Interface mutations in a minibinder against a DUF4399 domain-containing protein

An aspartate flanked by prolines marked the binding site on the target, a DUF4399 domain-containing protein. The site consisted mostly of loops, and the binder was a helical protein of 94 residues. All structures and binding outcomes were computational estimates, and none was measured.

Target sequence: MKRTLLAATALLCSVALAPAQDDKPEPPDPLNTPSPKGARAYIIGLRDGRTVKSPVTIRFGLKKMGVCPAGLFLPDTGHHHLLINMDASELDPKAPIPTIENKCLHYGKGQTEVTLDLPKGTHTLQLAFANFAHMLHKPAVISKKITITVE

Starting binder sequence: SVPLLISEFFLLVEAGNYDTSDIEKIFDKIEEEYKRYITEKQFDKLLEKLLKKLEEKKKEFEKEGKSHEELAEAGLMVMVEFIMDYREVAKENN

Modelled complex:
Amino acid sequence: MKRTLLAATALLCSVALAPAQDDKPEPPDPLNTPSPKGARAYIIGLRDGRTVKSPVTIRFGLKKMGVCPAGLFLPDTGHHHLLINMDASELDPKAPIPTIENKCLHYGKGQTEVTLDLPKGTHTLQLAFANFAHMLHKPAVISKKITITVE
Amino acid sequence: SVPLLISEFFLLVEAGNYDTSDIEKIFDKIEEEYKRYITEKQFDKLLEKLLKKLEEKKKEFEKEGKSHEELAEAGLMVMVEFIMDYREVAKENN
């Protein structure tokens, strides 16, 4: 067996010295506005595992933030979205929270409760608190997900 | 700040008695905030796209008899798109 040694042209991996760049500060994120430490949403008075009759009243709780209508910017404010049979992990934090009939409901006038006709069976409920632009805050202000049974 | 300017834009449209000068003043302030991140030509391109969408929405809503509140909400979503587009251009420049 003849072994032919091809002279491989050594490609000089010239490590281009990255020039010291005069760093611009990153632009602030005007869409995912900050939330205060310990801010959270919660569902008032309806515990995980409860059995209820329709119509169901769902009351929106909030800690360390204020309720404000959509479109109006004030620091540490926002409005609620209600997720029904949907998880907050399905939300894209880089996009506005969608409005989806029977699944992702929007309370952009700053409503703090809703009464819904829910069909018989099990449902999950979760709150996502949005800012003036319908975006999640950073960090996100969301509730624990609860499961209820409607009979 | 830019969140305040976006909110000013929303309120201006909701009030329903704005003119081109009122809108231009808001975008001049937004451009000043962004001038270190994108070029004037890049900003003008994004602004042209936004203004075209706003005009289309305005004509649509006038024909349908929709409220200034409904138009302000549509305008807010067009503004969100503008900011998302700006941030992508700024990343490419940095």
């Amino acid at each position: 067996m003849k072994r032919t040694l091809l002279a491989a042209t050594a490609l000089l991996c010239s490590v281009a010295l990255a020039p010291a760049q005069d760093d611009k500060p990153e632009p602030p994120d005007p869409l995912n506005t900050p939330s205060p430490k310990g801010a959270r949403a919660y569902i008032i008075g309806l515990r995980d595992g409860r059995t209820v009759k329709s119509p169901v009243t769902i009351r929106f709780g909030l800690k360390k933030m204020g309720v404000c209508p959509a479109g109006l910017f004030l620091p540490d404010t926002g409005h609620h979205h209600l997720l029904i049979n949907m998880d907050a992990s399905e939300l894209d934090p880089k996009a506005p929270i969608p409005t989806i009939e029977n699944k992702c409901l929007h309370y952009g006038k700053g409503q703090t409760e809703v009464t819904l006709d829910l069909p018989k069976g099990t449902h999950t409920l979760q709150l996502a608190f949005a800012n003036f632009a319908h975006m999640l805050h950073k960090p996100a202000v969301i509730s624990k997900k609860i499961t209820i049974t409607v009979e | 700040s830019v969140p305040l300017l976006i909110s000013e834009f929303f309120l201006l449209v909701e009030a329903g008695n704005y003119d081109t000068s009122d809108i231009e003043k808001i975008f001049d302030k937004i451009e000043e905030e962004y001038k270190r991140y994108i070029t004037e030509k890049q900003f003008d391109k994004l602004l042209e796209k936004l203004l075209k969408k706003l005009e289309e929405k305005k004509k649509e809503f006038e024909k349908e008899g929709k409220s200034h509140e409904e138009l302000a909400e549509a305008g807010l979503m067009v503004m969100v798109e503008f900011i998302m587009d700006y941030r992508e251009v700024a990343k490419e420049n940095n």

Initially, the binder's first helix lay against target Pro30, Gly71 to Phe73, and Phe132. Its second helix reached target Pro25 and Pro27, while its fourth ran from target His134 and Pro96 to the proline-rich loop around Asp29. Each variant was made from and compared with the working design, the best binder up to that point. All mutations were in the binder.

The first variant had threonine in place of Ile6, which touched target Phe132, and tyrosine in place of Val80, which lay against target Leu31 and Pro96. Predicted affinity was far lower, and no reliable binding arrangement emerged. The tyrosine may have been too bulky, or the threonine too polar for an aromatic neighbour.

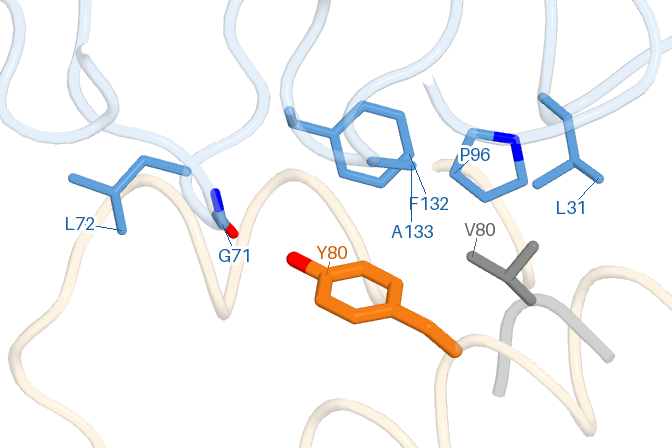
Tyrosine (orange) in place of Val80 (gray), overlaid on the earlier pose near target Leu31, Pro96 and Ala133 (blue). The close-ups each come from a single predicted structure, whose polar contacts are dashed; the description keeps to bonds found in a majority of the models.

Methionine in place of Leu4, beside target Phe73, was paired with aspartate in place of Arg36, which grazed target Lys24. Predicted affinity was essentially unchanged. The binder shifted, Met4 kept the Phe73 contact, and Asp36 formed a salt bridge with target Lys24, a pairing perhaps too exposed to water to add much.

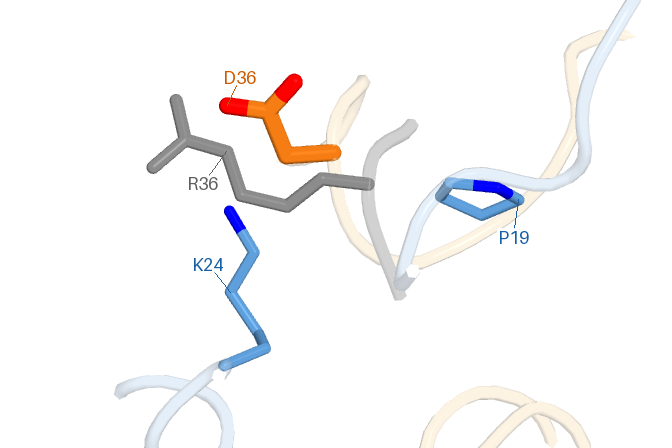
Aspartate in place of Arg36, with target Pro19 and Lys24.

Next came glutamate in place of Leu4, at target Phe73, and alanine in place of Val80, at target Leu31 and Pro96. The pair was predicted to diminish binding. Glu4 still met Phe73, but Ala80 no longer reached Leu31, and binder Glu73 and Met77 lost their packing against target His134. Reduced nonpolar contact was a plausible cause.

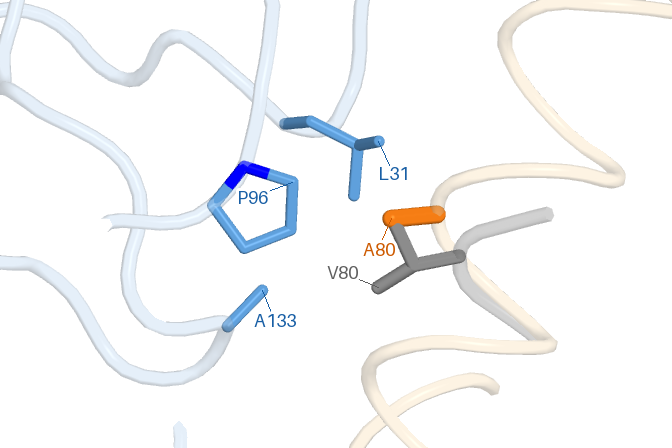
Alanine in place of Val80, with target Leu31, Pro96 and Ala133.

Tyrosine in place of Leu11, which touched target Leu72, accompanied valine in place of Ile83, which rested on target Pro30 and Leu31. Predicted affinity was lower. The binder moved, but both positions kept their partners and Tyr11 added target Gly71, so the contacts did not explain the decline.

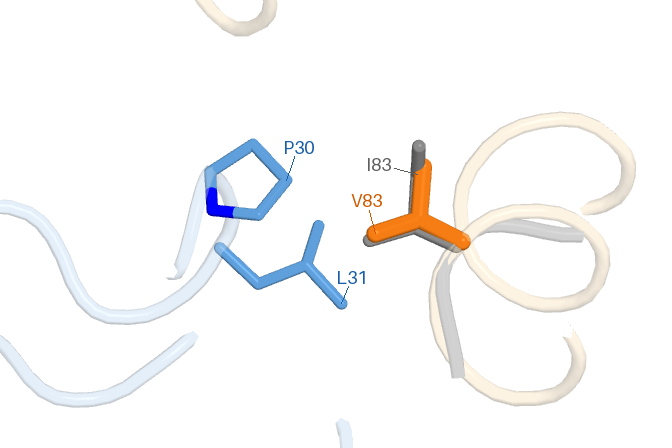
Valine in place of Ile83 near target Pro30 and Leu31, with the old binder overlaid on the new pose.

The fourth helix then received tryptophan in place of Leu76 and tyrosine in place of Met84. The leucine had only brushed target Gly71 and Phe132 to His134, and the methionine target Leu31 and Lys94. Predicted affinity was much lower. Trp76 reached target His106 and His134, and Tyr84 met target Leu31, Lys94 and Met135, but binder Glu73 lost its hydrogen bond to His134. The larger rings may have displaced the helix.

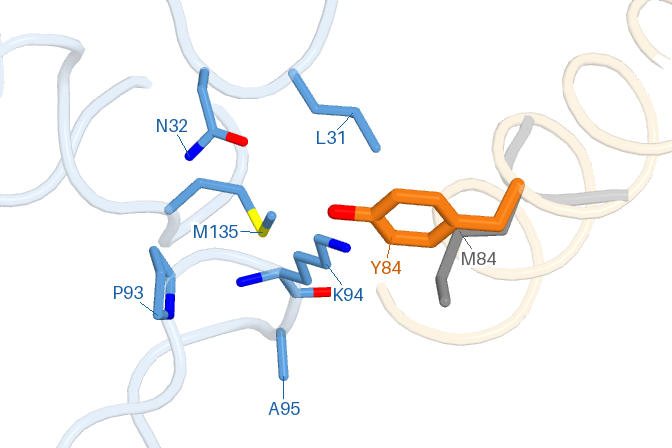
Tyrosine in place of Met84 near target Leu31, Lys94 and Met135, with the old binder overlaid on the new pose.

Another variant had threonine in place of Ser7, which hydrogen-bonded to the backbone of target Gly71 and Phe73, and tryptophan in place of Tyr86, which lay on target Pro27. It was predicted to boost binding and became the working design. Thr7 kept both bonds and packed against target Leu72, while Trp86 covered target Pro27 and Pro28. In the shifted pose, binder Arg87 also bonded to the backbone of those prolines. A broad indole suits proline rings, although either mutation could have supplied the gain.

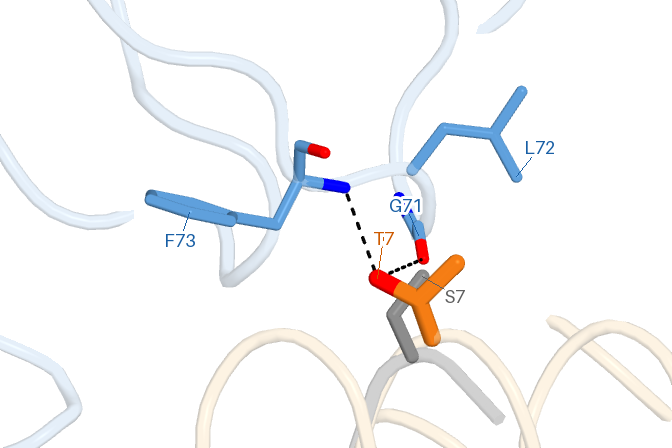
Threonine in place of Ser7, with target Gly71, Leu72 and Phe73.

Tyrosine in place of Val80, then touching target Leu31, Pro96 and Ala133, was combined with histidine in place of Arg87, which made a salt bridge to target Asp29 besides its backbone bonds. Predicted affinity was far lower, and the complex could not be modelled with confidence. Both Tyr80 variants behaved this way, suggesting crowding, though the short, mostly neutral histidine may also have contributed.

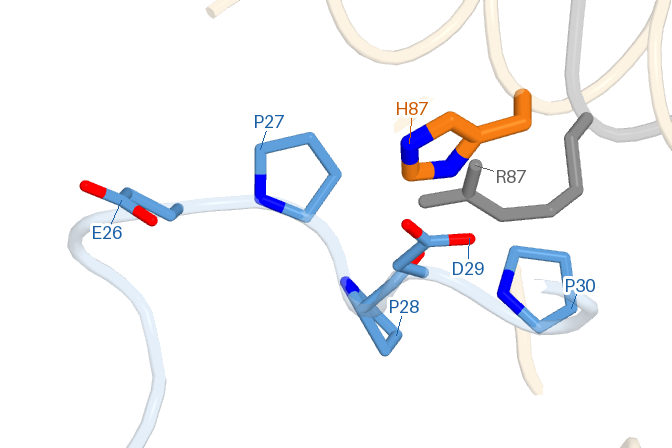
Histidine in place of Arg87, with target Glu26 to Pro30.

In the first helix, phenylalanine in place of Leu4 and leucine in place of Ile6 altered the residues touching target Phe73 and Phe132, respectively. Predicted affinity stayed about the same. Both contacts persisted, although binder Thr7 lost its bond to target Gly71. These positions appeared to accept other hydrophobic shapes.

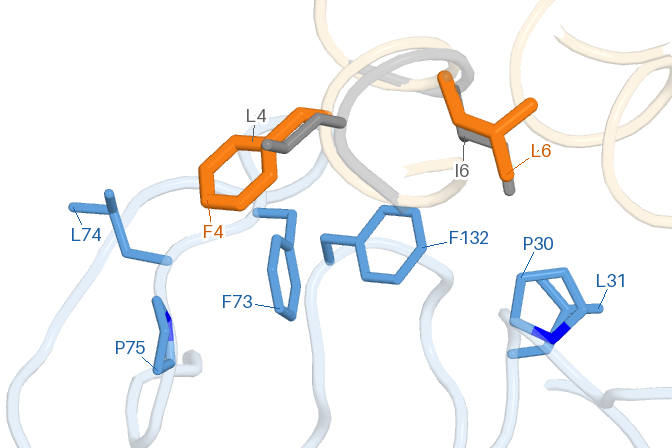
Phenylalanine in place of Leu4 and leucine in place of Ile6, with target Phe73 and Phe132.

Glutamine in place of Pro3, which touched target Pro30, Phe73 and Phe132, came with serine in place of Thr7, the backbone partner of target Gly71 and Phe73. Little change in binding was predicted. Gln3 kept the packing and added a hydrogen bond to the Pro30 backbone, while Ser7 retained both bonds but left target Leu72. Small gains and losses may have cancelled.

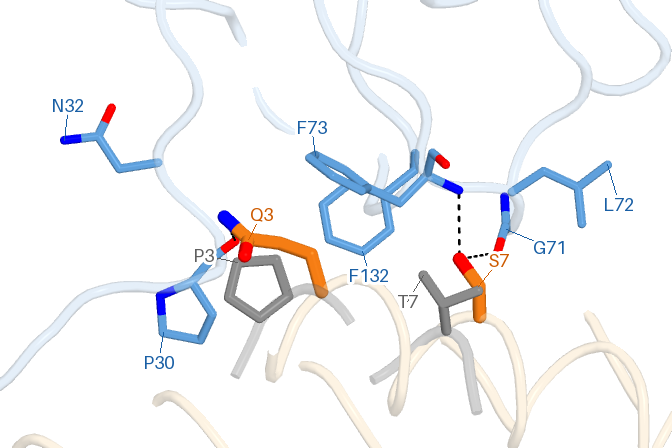
Glutamine in place of Pro3 and serine in place of Thr7, with target Pro30, Gly71 and Phe73.

A broader variant carried histidine in place of Phe10, which touched target Gly71 and Leu72, and tryptophan in place of Tyr37, which lay on target Pro27 and Pro28. It also had tyrosine in place of Phe61, which lacked a stable contact, and leucine in place of Met84, which skimmed target Leu31, Lys94 and Pro96. Predicted affinity was higher, and all four were carried forward. His10 hydrogen-bonded to the backbone of target Ala70, Trp37 spanned target Pro25 to Pro28, and Leu84 settled on Leu31, while Tyr61 stayed off the interface. The new bond and wider packing probably helped, but no mutation was tested alone.

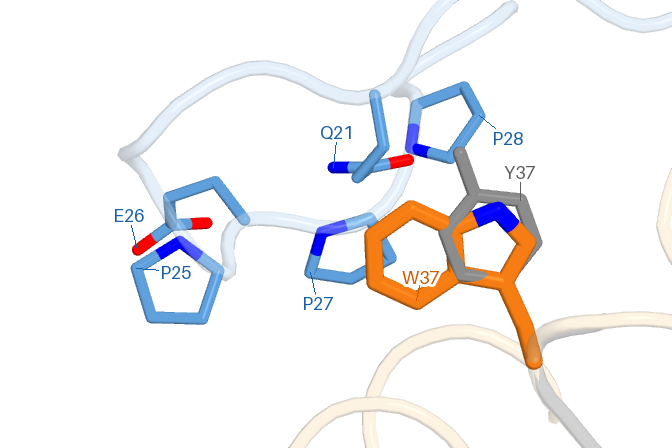
Tryptophan in place of Tyr37 near target Pro25 to Pro28, with the old binder overlaid on the new pose.

Valine in place of Leu76, by then against target Ala70, Gly71 and His134, was paired with tyrosine in place of Arg87, the partner of target Asp29. This was predicted to diminish binding sharply. Val76 kept only Gly71, and Tyr87 lay on target Pro27 to Asp29 without the salt bridge or backbone bonds. Binder Thr7 and His10 also lost backbone bonds, suggesting that the disturbance spread across the interface.

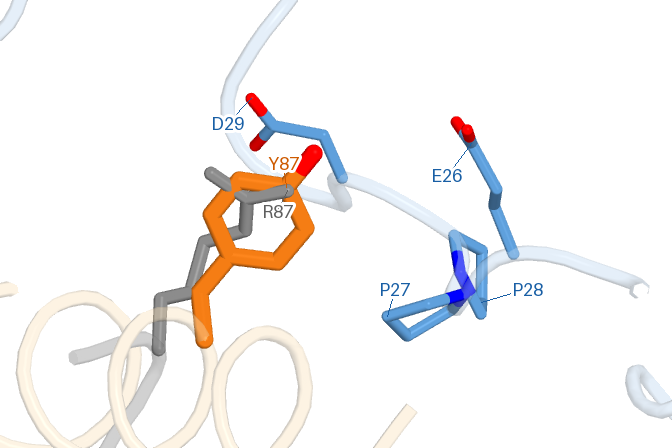
Tyrosine in place of Arg87, with target Glu26 to Asp29.

The next variant had leucine in place of Tyr34, which touched target Pro28 and Pro30, and lysine in place of Glu40, which grazed target Thr4. Predicted affinity was similar. Neither new residue held a contact, but binder Trp86 reached Pro30, possibly compensating for the missing ring.

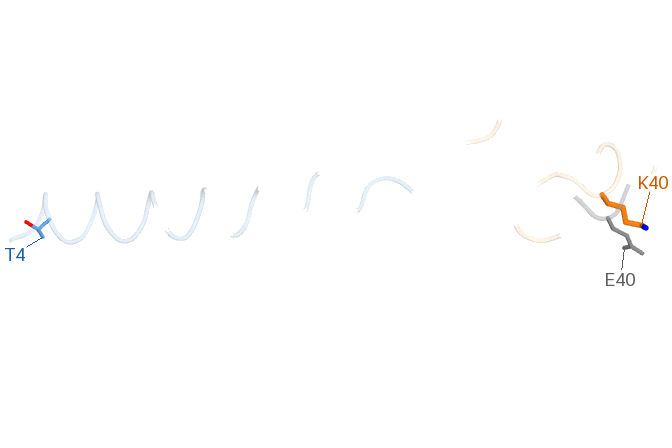
Lysine in place of Glu40, with target Thr4.

Tyrosine in place of Arg87, which bonded to target Pro27, Pro28 and Asp29, was also tried with methionine in place of Asn94, a terminal residue with no lasting contact. Predicted affinity was lower. Met94 lay along target Lys24 to Pro27 and Tyr87 along target Pro27 to Pro30, but binder Trp86 lost its proline contacts. The added packing apparently could not offset this loss and that of the arginine's polar bonds.

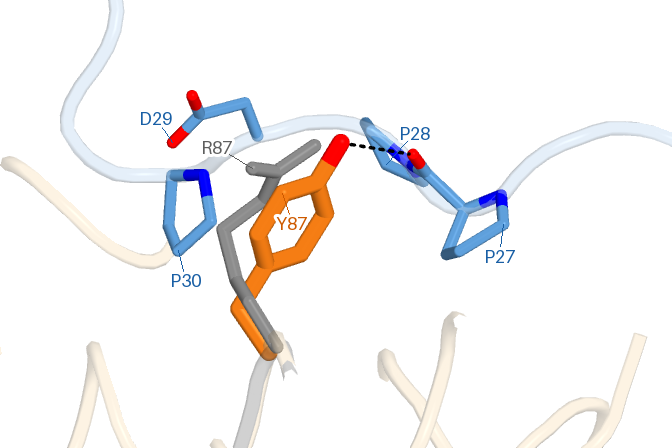
Tyrosine in place of Arg87 near target Pro27 to Pro30, with the old binder overlaid on the new pose.

Asparagine in place of His10 and lysine in place of Arg87 changed the partners of target Ala70 and Asp29. With them came alanine in place of Thr20 and tyrosine in place of Glu40, positions with little or no contact. The set was predicted to diminish binding. Lys87 preserved the salt bridge, but the backbone bonds from positions 10 and 87 vanished, as did that from binder Thr7 to target Gly71. Keeping the charge alone seemed insufficient.

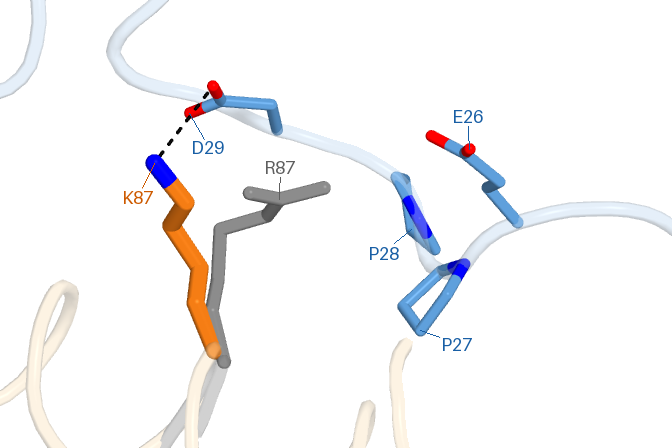
Lysine in place of Arg87, with target Glu26 to Asp29.

The second helix received phenylalanine in place of Arg36, which hydrogen-bonded to target Gln21, and tyrosine in place of Trp37, which covered target Pro25 to Pro28. Predicted affinity was far lower, with no dependable model of the complex. Earlier designs had accommodated Tyr37, so the cause may have been Phe36 or the combination.

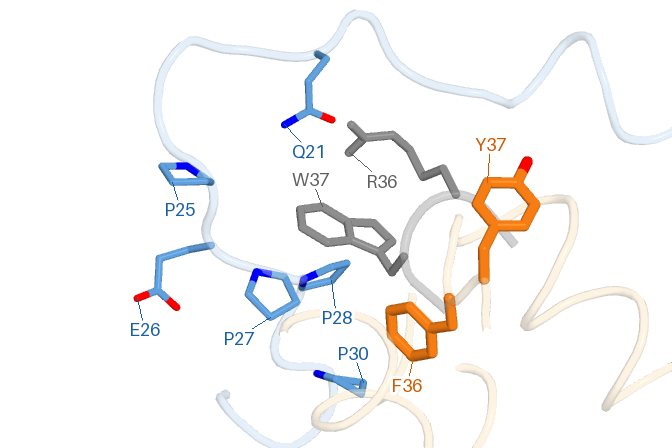
Phenylalanine in place of Arg36 and tyrosine in place of Trp37, overlaid on the earlier pose near target Gln21 and Pro25 to Pro28.

Isoleucine in place of Asp28, valine in place of Lys29 and phenylalanine in place of Glu32 altered a binder surface that only brushed target Thr4. They accompanied leucine in place of Met77, which touched target Pro96 and His134. Predicted affinity was lower. Ile28 met target Lys2 and Leu6, Phe32 met target Ala7, and Leu77 kept both partners. The contacts offered no clear explanation, though removing surface charges may have disfavored the second helix.

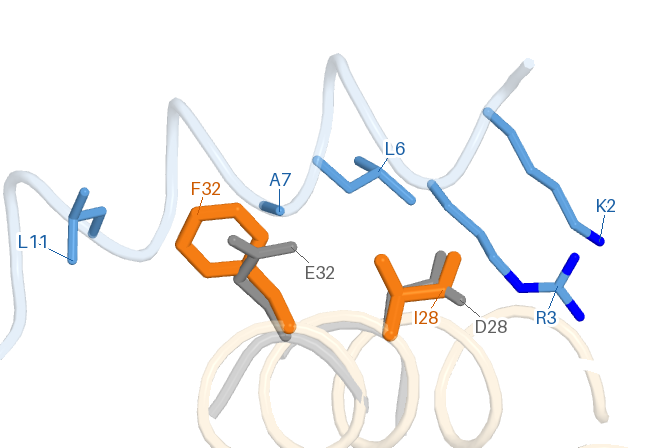
Isoleucine in place of Asp28 and phenylalanine in place of Glu32 near target Lys2, Leu6 and Ala7, with the old binder overlaid on the new pose.

Isoleucine in place of Thr7, which bonded to target Gly71 and Phe73, was joined by leucine in place of Ile83, at target Pro30 and Leu31. These mutations were predicted to diminish binding greatly. Leu83 kept its partners, but Ile7 merely rested on Phe73, and binder Val2 and Pro3 slipped off Pro30. Without the hydroxyl, the first helix probably lost an anchor.

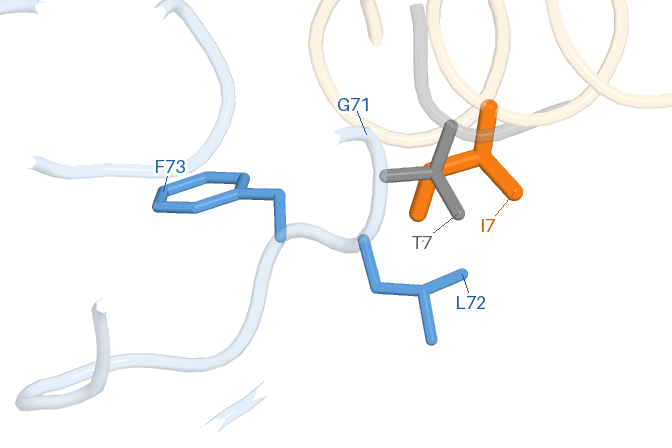
Isoleucine in place of Thr7, with target Gly71, Leu72 and Phe73.

Alanine in place of Leu11 and glutamate in place of Arg36 changed the partners of target Leu72 and Gln21. The same variant had phenylalanine in place of Leu76, at target Ala70, Gly71 and His134, and proline in place of the unengaged Asn94. Predicted affinity was lower. Ala11 and Glu36 held no contacts, Phe76 lay against target Gly71, Phe132 and Ala133, and binder His10 and Arg87 lost bonds to target Ala70 and Pro28. Lost contacts and a shifted pose could both have contributed.

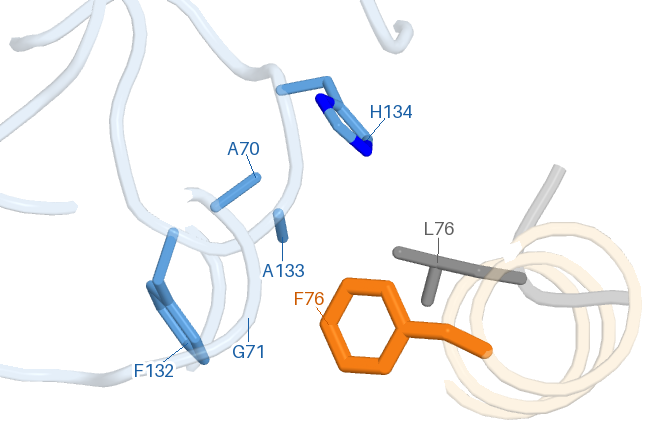
Phenylalanine in place of Leu76, with target Ala70, Gly71 and Phe132 to His134.

The best design overall carried Thr7, His10, Trp37, Tyr61, Leu84 and Trp86. Its predicted affinity was far higher than that of the starting binder, and its interface was modelled with confidence.

Final binder sequence: SVPLLITEFHLLVEAGNYDTSDIEKIFDKIEEEYKRWITEKQFDKLLEKLLKKLEEKKKEYEKEGKSHEELAEAGLMVMVEFILDWREVAKENN

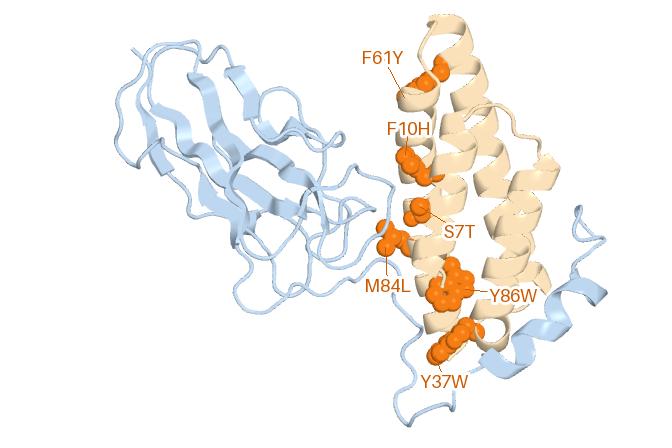
The final complex, with the target pale blue, the binder pale orange and side chains that differ from the start as orange spheres.

The predictions favored a binder that covered the target's prolines and hydrogen-bonded to its loop backbones, although grouped mutations left each residue's share uncertain. The preferred binder had tryptophans at positions 37 and 86 over target Pro25 to Pro28, and arginine at 87 to reach both target Asp29 and the adjacent backbone. A small hydroxyl side chain at 7 and histidine at 10 engaged the backbone between target Ala70 and Phe73, while binder Glu73 bonded to target His134. Moderately sized aliphatic residues suited the surface between, with binder Leu76, Val80, Ile83 and Leu84 together covering target Pro30, Leu31, Gly71 and Pro96.

Binder positions 3, 4, 6 and 34 tolerated some variation. The predictions disfavored variants that replaced Arg87, removed the hydroxyl at 7, reshaped Ile83, put aromatic or smaller residues at 76 or 80, or traded the second helix's charges for hydrophobic groups. Extra contacts at the margins did not by themselves signal higher predicted affinity.